# Mutating a minibinder against a Bacteroides DUF4974 protein

The target was a DUF4974 domain-containing protein from Bacteroides, possibly a single domain of it. Its site comprised several β-strands, nearby loops and the end of a helix.

Target sequence: VKQTNAEKNEITLFHGKIEFNVESTGQRTVMKPLQKVIYNPNNAETRIEQIANIKWENGKYNFTDIPLQELISIINQMYNSDVTLAKGINHESAFTGSIRYNEPLEDVVNKICFTLNLNREEHANKIIIKN

Starting binder, 85 residues: SNKPIIRVYLPGMELYVYERNGRPIVVVKTKEGERELDFDEFDDYIEALEREERRERGDAELRKTIGVLRALYEFIRNLYGLPRR

The two are predicted to dock like this:
Amino acid sequence: VKQTNAEKNEITLFHGKIEFNVESTGQRTVMKPLQKVIYNPNNAETRIEQIANIKWENGKYNFTDIPLQELISIINQMYNSDVTLAKGINHESAFTGSIRYNEPLEDVVNKICFTLNLNREEHANKIIIKN
Amino acid sequence: SNKPIIRVYLPGMELYVYERNGRPIVVVKTKEGERELDFDEFDDYIEALEREERRERGDAELRKTIGVLRALYEFIRNLYGLPRR
């Protein structure tokens, strides 16, 4: 199944631990929070990448100069949510700040909006960040 | 094979993914016991947790757990070329 597996086999981890067993090489790959694993089924290679602009320290995810578009993508992965940016938002606005391990999504969104001087609204479980 | 291809460790939950007859099988271990799920049943399992999370709003641990499970689901789906329902 080469066209479905060769280019998009990746997983990003923010919580927990995942172990992969690569049968062809006998290698065990362990991924930890703030890592992305990319698996290429054509050659059975696994590689790990660190997620840039995020560090885990003292019970918090610390972001440094992360572009807004990327931050929202990460938040949606962390929280399994559907936060979007309205038209007219500068997607490259940079955020520096922290998010506690157990911080509610609503508080996270409010913090982002306050820091970047943006507003939010909610429609049918969808959160939209806007000017 | 009799070894899992993926092992997932979360607070209060472990998952083991096996390949059996060319198909993914997900075994979920919790305090309540083990459940063996095919791919569609795994989707149903996650949906049940998503419904629980919507009722509890603010359960950050459950929300993060669901996030990992949805990421695992998509990874398996892509690995085996399986359609979304």

The binder's first strand paired with the target, with Ile5, Arg7 and Tyr9 forming backbone hydrogen bonds to target Asn21, Glu19 and Lys17. Its second helix ran from target Tyr79 and His15 to a largely hydrophobic patch around Ile11, Phe20 and Tyr39. All structures and binding effects were model predictions, and experiments might show something different.

## 1. R7I/L79F

This candidate scored below the starting design, which remained the parent sequence. Binder Arg7 had paired with target Glu19 through the backbone, while binder Leu79 had rested against target Tyr39 and made a backbone hydrogen bond to Asn9. The complex could not be modelled reliably, leaving it unclear whether the lost charge or the bulkier ring mattered.

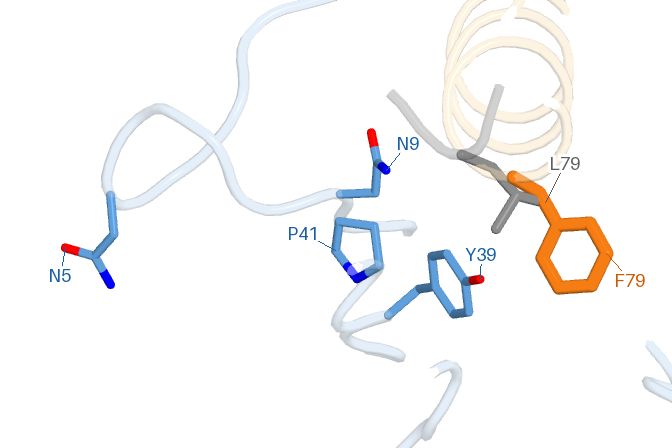
L79F is shown with the old side chain in gray, the new one in orange and target Asn9, Tyr39 and Pro41 in blue. Throughout, dashed lines are the polar contacts of just the one model drawn; the text follows the consensus of the predictions, so the two can differ.

## 2. R7Y/R63H

R7Y/R63H was inferior by the score and was dropped. It removed two binder arginines, one on the strand opposite target Glu19 and one on the helix against target Tyr79. No dependable binding position emerged, so the contacts of the new rings were unknown.

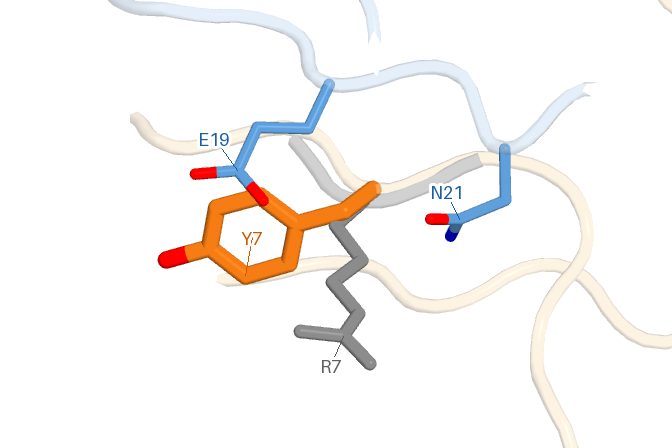
R7Y, overlaid on the parent's pose, is shown with target Glu19 and Asn21.

## 3. K64E/Y80A

These mutations were predicted to weaken binding and were not kept. Binder Lys64 had lain against target His15 and Tyr101, hydrogen bonding to the latter's backbone, whereas binder Tyr80 had no consistent target contact. Glutamate cannot ordinarily donate such a bond, a possible cause, although the candidate's placement was uncertain and losing the tyrosine could have affected the binder's own fold.

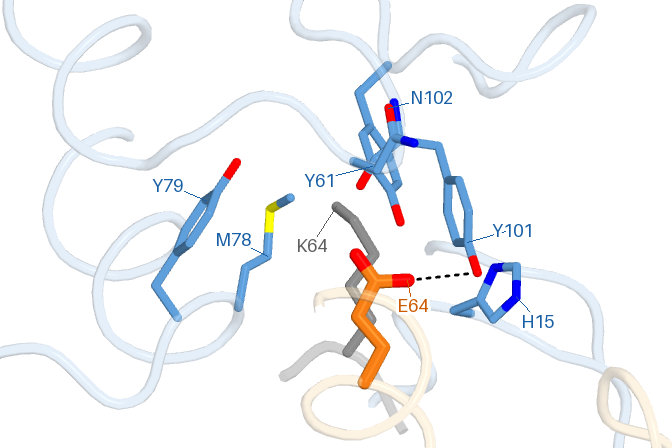
K64E is shown among target His15, Tyr61, Tyr79 and Tyr101.

## 4. Y9F/R63K

Y9F/R63K scored below the parent sequence, which was retained. Both mutations were conservative: binder Tyr9, lying across target Lys17 and Glu19, lost only its hydroxyl, and binder position 63 stayed positive beside target Tyr79. Without a trustworthy model of the complex, contacts could not explain the decline.

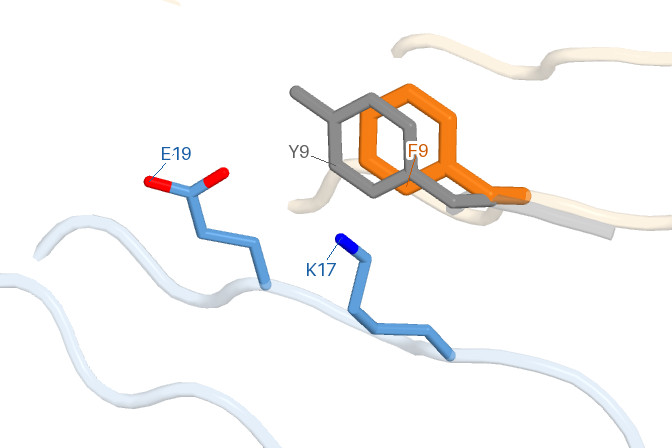
Y9F is shown beside target Lys17 and Glu19.

## 5. R7K/K64N

By the score, this candidate was inferior, and it was set aside. Lysine preserved the charge opposite target Glu19, but asparagine at binder position 64 may have been too short to reach the backbone of target Tyr101. The binder's position was too uncertain to confirm this.

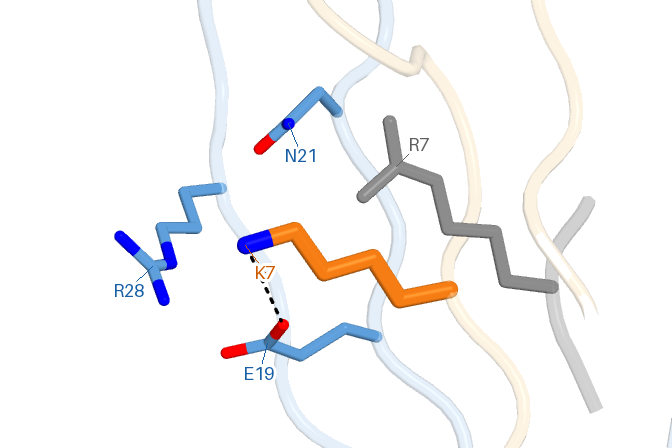
R7K is shown with target Glu19, Asn21 and Arg28.

## 6. R63S/V68Q

R63S/V68Q scored far above the starting design and became the parent sequence. Binder Val68 had offered only nonpolar contact to target Leu13 and His15. Gln68 stayed against Leu13 and added hydrogen bonds to the backbone of target Thr12 and Phe14. Binder Ser63 only grazed target Met78 and Tyr79, where arginine had leaned on the tyrosine, and binder Leu72 now met target Ile11.

A glutamine amide can both donate and accept hydrogen bonds, which suits exposed backbone. That was a plausible source of the gain, though the smaller residue at position 63 may also have let the helix settle.

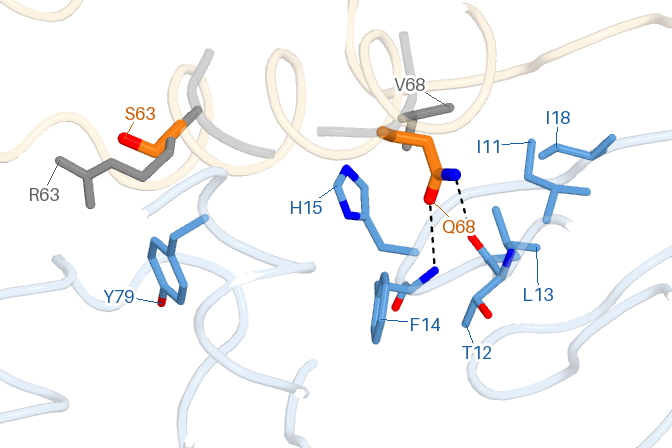
V68Q and R63S are shown with target Thr12, Leu13, Phe14, His15 and Tyr79.

## 7. Y9F/L79Y

This candidate scored about level with the parent sequence and was not adopted. Binder Phe9 reproduced the tyrosine's backbone pairing with target Lys17 and its contact with Lys17 and Glu19, suggesting that the hydroxyl contributed little. At binder position 79, tyrosine reached target Tyr39, whereas leucine had only brushed Asn9. Binder Arg7 also gained a salt bridge to target Glu19, yet these additions brought no net benefit.

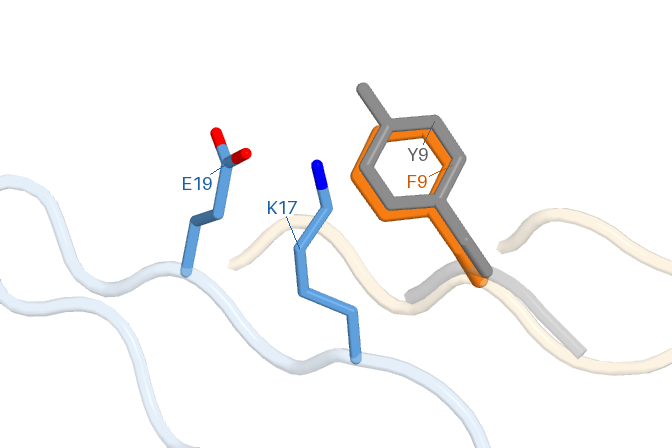
Target Lys17 and Glu19 are drawn around Y9F.

## 8. Q68E/F75E

Q68E/F75E was predicted to weaken binding greatly and was discarded. Binder Gln68 had bonded to the backbone of target Thr12 and Phe14, and binder Phe75 had nestled among target Asn9, Glu10, Ile11 and Phe20. No reliable complex was obtained. Either mutation could have been costly, since one removed a hydrogen bond donor and the other put a charge into a partly hydrophobic patch beside a target glutamate.

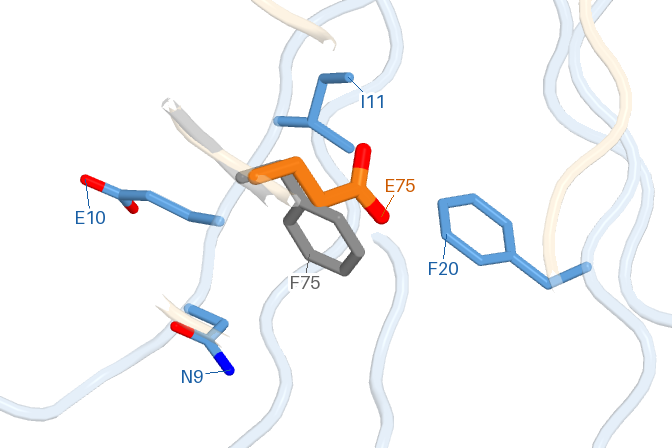
F75E, overlaid on the parent's pose, is shown with target Asn9, Glu10, Ile11 and Phe20.

## 9. I6E/R7Q

The candidate scored far below the parent sequence and went no further. Binder Ile6 had pressed against target Phe20, while binder Arg7 had paired with target Glu19 and hydrogen bonded to Asn21. Burying a carboxylate against phenylalanine is generally unfavorable and may have disrupted the strand pairing, but the new contacts could not be established.

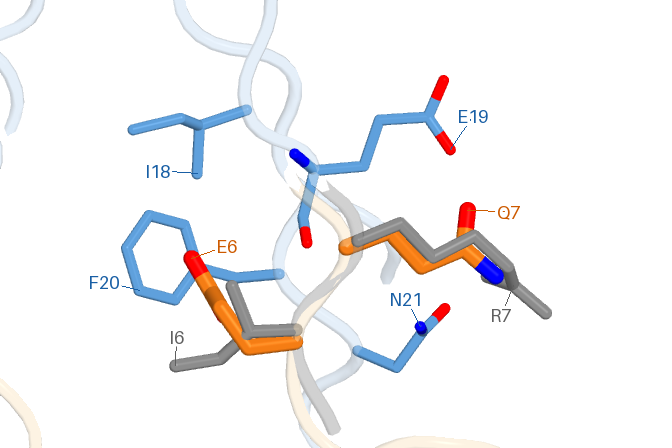
I6E and R7Q, overlaid on the parent's pose, are shown with target Ile18 through Asn21.

## 10. I6F/L79V

I6F/L79V was far inferior by the score and was dropped. Binder Phe6 still touched target Phe20. Binder Val79 met target Asn9 and Tyr39 and made a backbone hydrogen bond to Asn9, which leucine had only skimmed. Binder Thr65 and Gln68 gained hydrogen bonds to target His15, while binder Ala71 lost contact with target Ile11. These contacts did not account for so large a decline, although the bulkier Phe6 might have strained the fit.

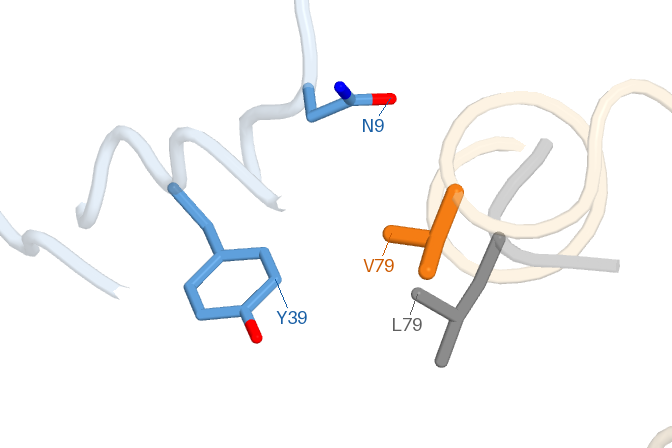
L79V is shown beside target Asn9 and Tyr39.

## 11. Y9T/K64Y

This pair was predicted to weaken binding, so the parent sequence stood. Binder Thr9 kept the backbone bond to target Lys17 but lost the ring's contact with Lys17 and Glu19. Binder Tyr64 retained lysine's contacts with target Met78 and Tyr79 and lay against Tyr61 and Tyr101, but gave up His15 and the bond to the Tyr101 backbone. Binder Glu61 gained a backbone hydrogen bond to target Asn102. Losses at either mutated position may have outweighed the gains.

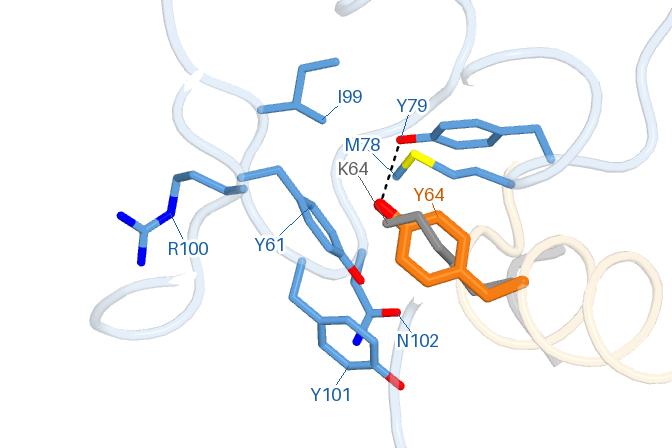
K64Y is shown among target Tyr61, Met78, Tyr79 and Tyr101.

## 12. I5L/G67N

I5L/G67N scored far below the parent sequence and was not kept. Binder Leu5 preserved the backbone pairing with target Asn21. Binder Gly67 had lightly touched target Gln77, Met78 and Asn80, and Asn67 bonded to the Gln77 backbone, but binder Glu50 lost its hydrogen bond to target Asn80. Glycine may have allowed a close approach that asparagine obstructed, though its role was not isolated.

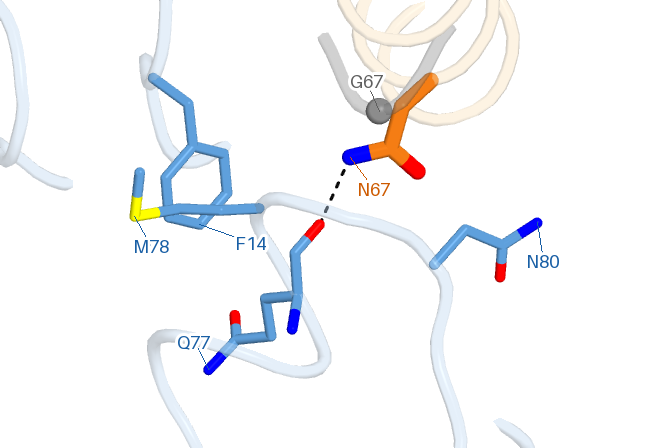
G67N is shown with target Phe14, Gln77, Met78 and Asn80.

## 13. D59N/T65N

D59N/T65N was superior by the score, and both mutations joined R63S/V68Q in the parent sequence. Binder Asn65 hydrogen bonded to target His15, which threonine had scarcely reached. Elsewhere, binder Arg57 formed a salt bridge with target Glu122, binder Lys64 bonded to target Tyr61, and binder Gln68 added a bond to the His15 backbone.

Asparagine's longer polar reach probably suited the histidine ring. Binder loop position 59 made no lasting target contact before or after, but removing its charge could have helped indirectly.

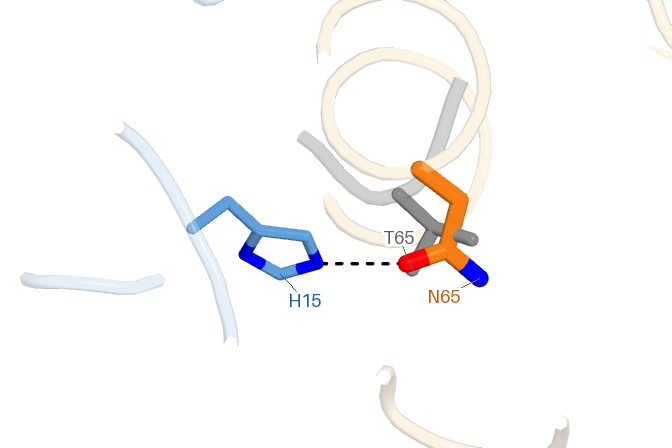
T65N is shown beside target His15.

## 14. F75N/N78Y

These mutations were predicted to weaken binding sharply and were discarded. Binder Phe75 had covered target Asn9, Glu10, Ile11, Phe20 and Tyr39, whereas binder Asn78 had only glanced against target Lys8 and Asn9. The candidate could not be placed with confidence. A small amide probably could not replace the ring's broad nonpolar surface, although the added tyrosine might also have interfered.

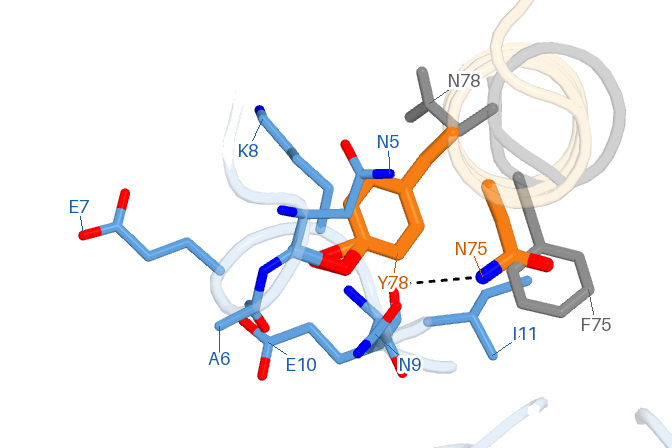
F75N and N78Y are shown with target Asn5 through Ile11.

## 15. E53Q/K64Q

E53Q/K64Q was predicted to strengthen binding and was carried into the parent sequence. On the binder's first helix, Glu53 had hardly touched target Tyr79, whereas Gln53 hydrogen bonded to its backbone and to target Asn80. Binder Gln64 exchanged lysine's bonds to target Tyr61 and Tyr101 for bonds to His15 and Tyr79, staying against both rings but leaving Met78. Binder Ile6 and Leu79 also gained contact with target Ile18 and Pro41, respectively.

Neutral amides may have suited this region because they cost less to bury than charges while still forming hydrogen bonds. The two contributions could not be separated.

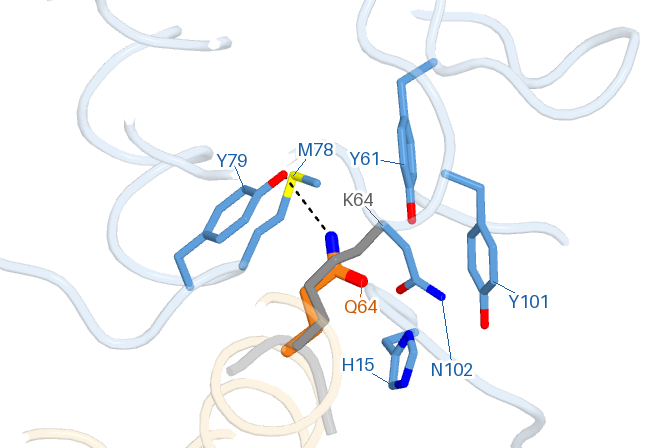
K64Q is shown among target His15, Tyr61, Met78, Tyr79 and Tyr101.

## 16. S63V/F75N

By the score, S63V/F75N was far inferior, and the parent sequence was retained. Binder Ser63 had sat against target Tyr79, and binder Phe75 on the patch around target Ile11 and Phe20. No credible bound arrangement was found. As in candidates 8 and 14, a large decline accompanied the loss of Phe75, which implicated the ring, though each case included a second mutation.

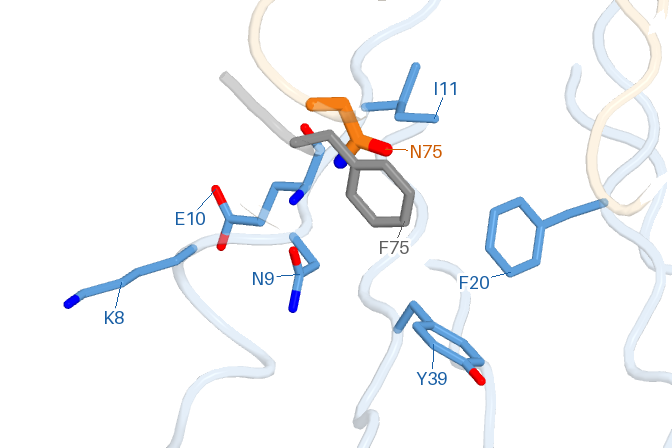
F75N is shown with target Asn9, Glu10, Ile11, Phe20 and Tyr39.

## The best design

The best design was candidate 15, carrying E53Q/D59N/R63S/K64Q/T65N/V68Q. It scored far above the start, and its interface was predicted with confidence.

Final sequence: SNKPIIRVYLPGMELYVYERNGRPIVVVKTKEGERELDFDEFDDYIEALEREQRRERGNAELSQNIGQLRALYEFIRNLYGLPRR

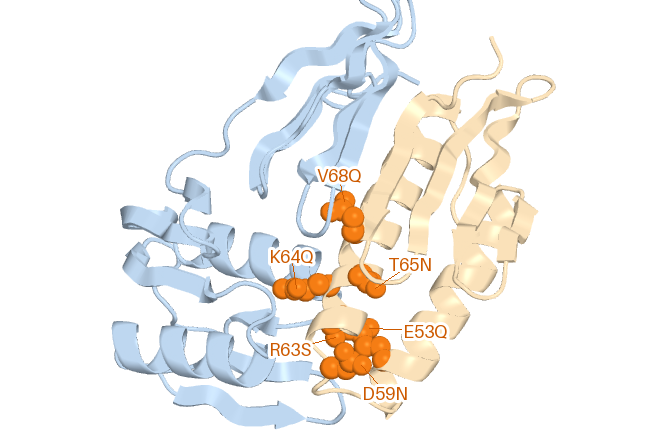
The whole final complex is shown with the target in pale blue, the binder in pale orange and side chains that differ from the start as orange spheres.

## What this target wants from a binder

The predictions favored a binder strand paired with target Lys17 and Glu19, with isoleucine at position 6 against target Ile11, Ile18 and Phe20, and an aromatic ring at position 9. Alongside it, they favored a nonpolar helix face of binder Ala71, Leu72, Phe75 and Leu79 over the patch around target Ile11 and Tyr39.

Toward target His15 and Tyr79, they favored neutral amides: binder Gln68 for the backbone of Thr12, Phe14 and His15, binder Asn65 and Gln64 for His15, and binder Gln64 and Gln53 for Tyr79. Small residues at binder positions 63 and 67 accompanied this network, as did a salt bridge from binder Arg57 to target Glu122.

The predictions disfavored candidates with polar replacements for Phe75, glutamate at binder positions 6, 64 or 68, phenylalanine at 6, or asparagine at 67. Because mutations came in pairs, each of these preferences remained an inference.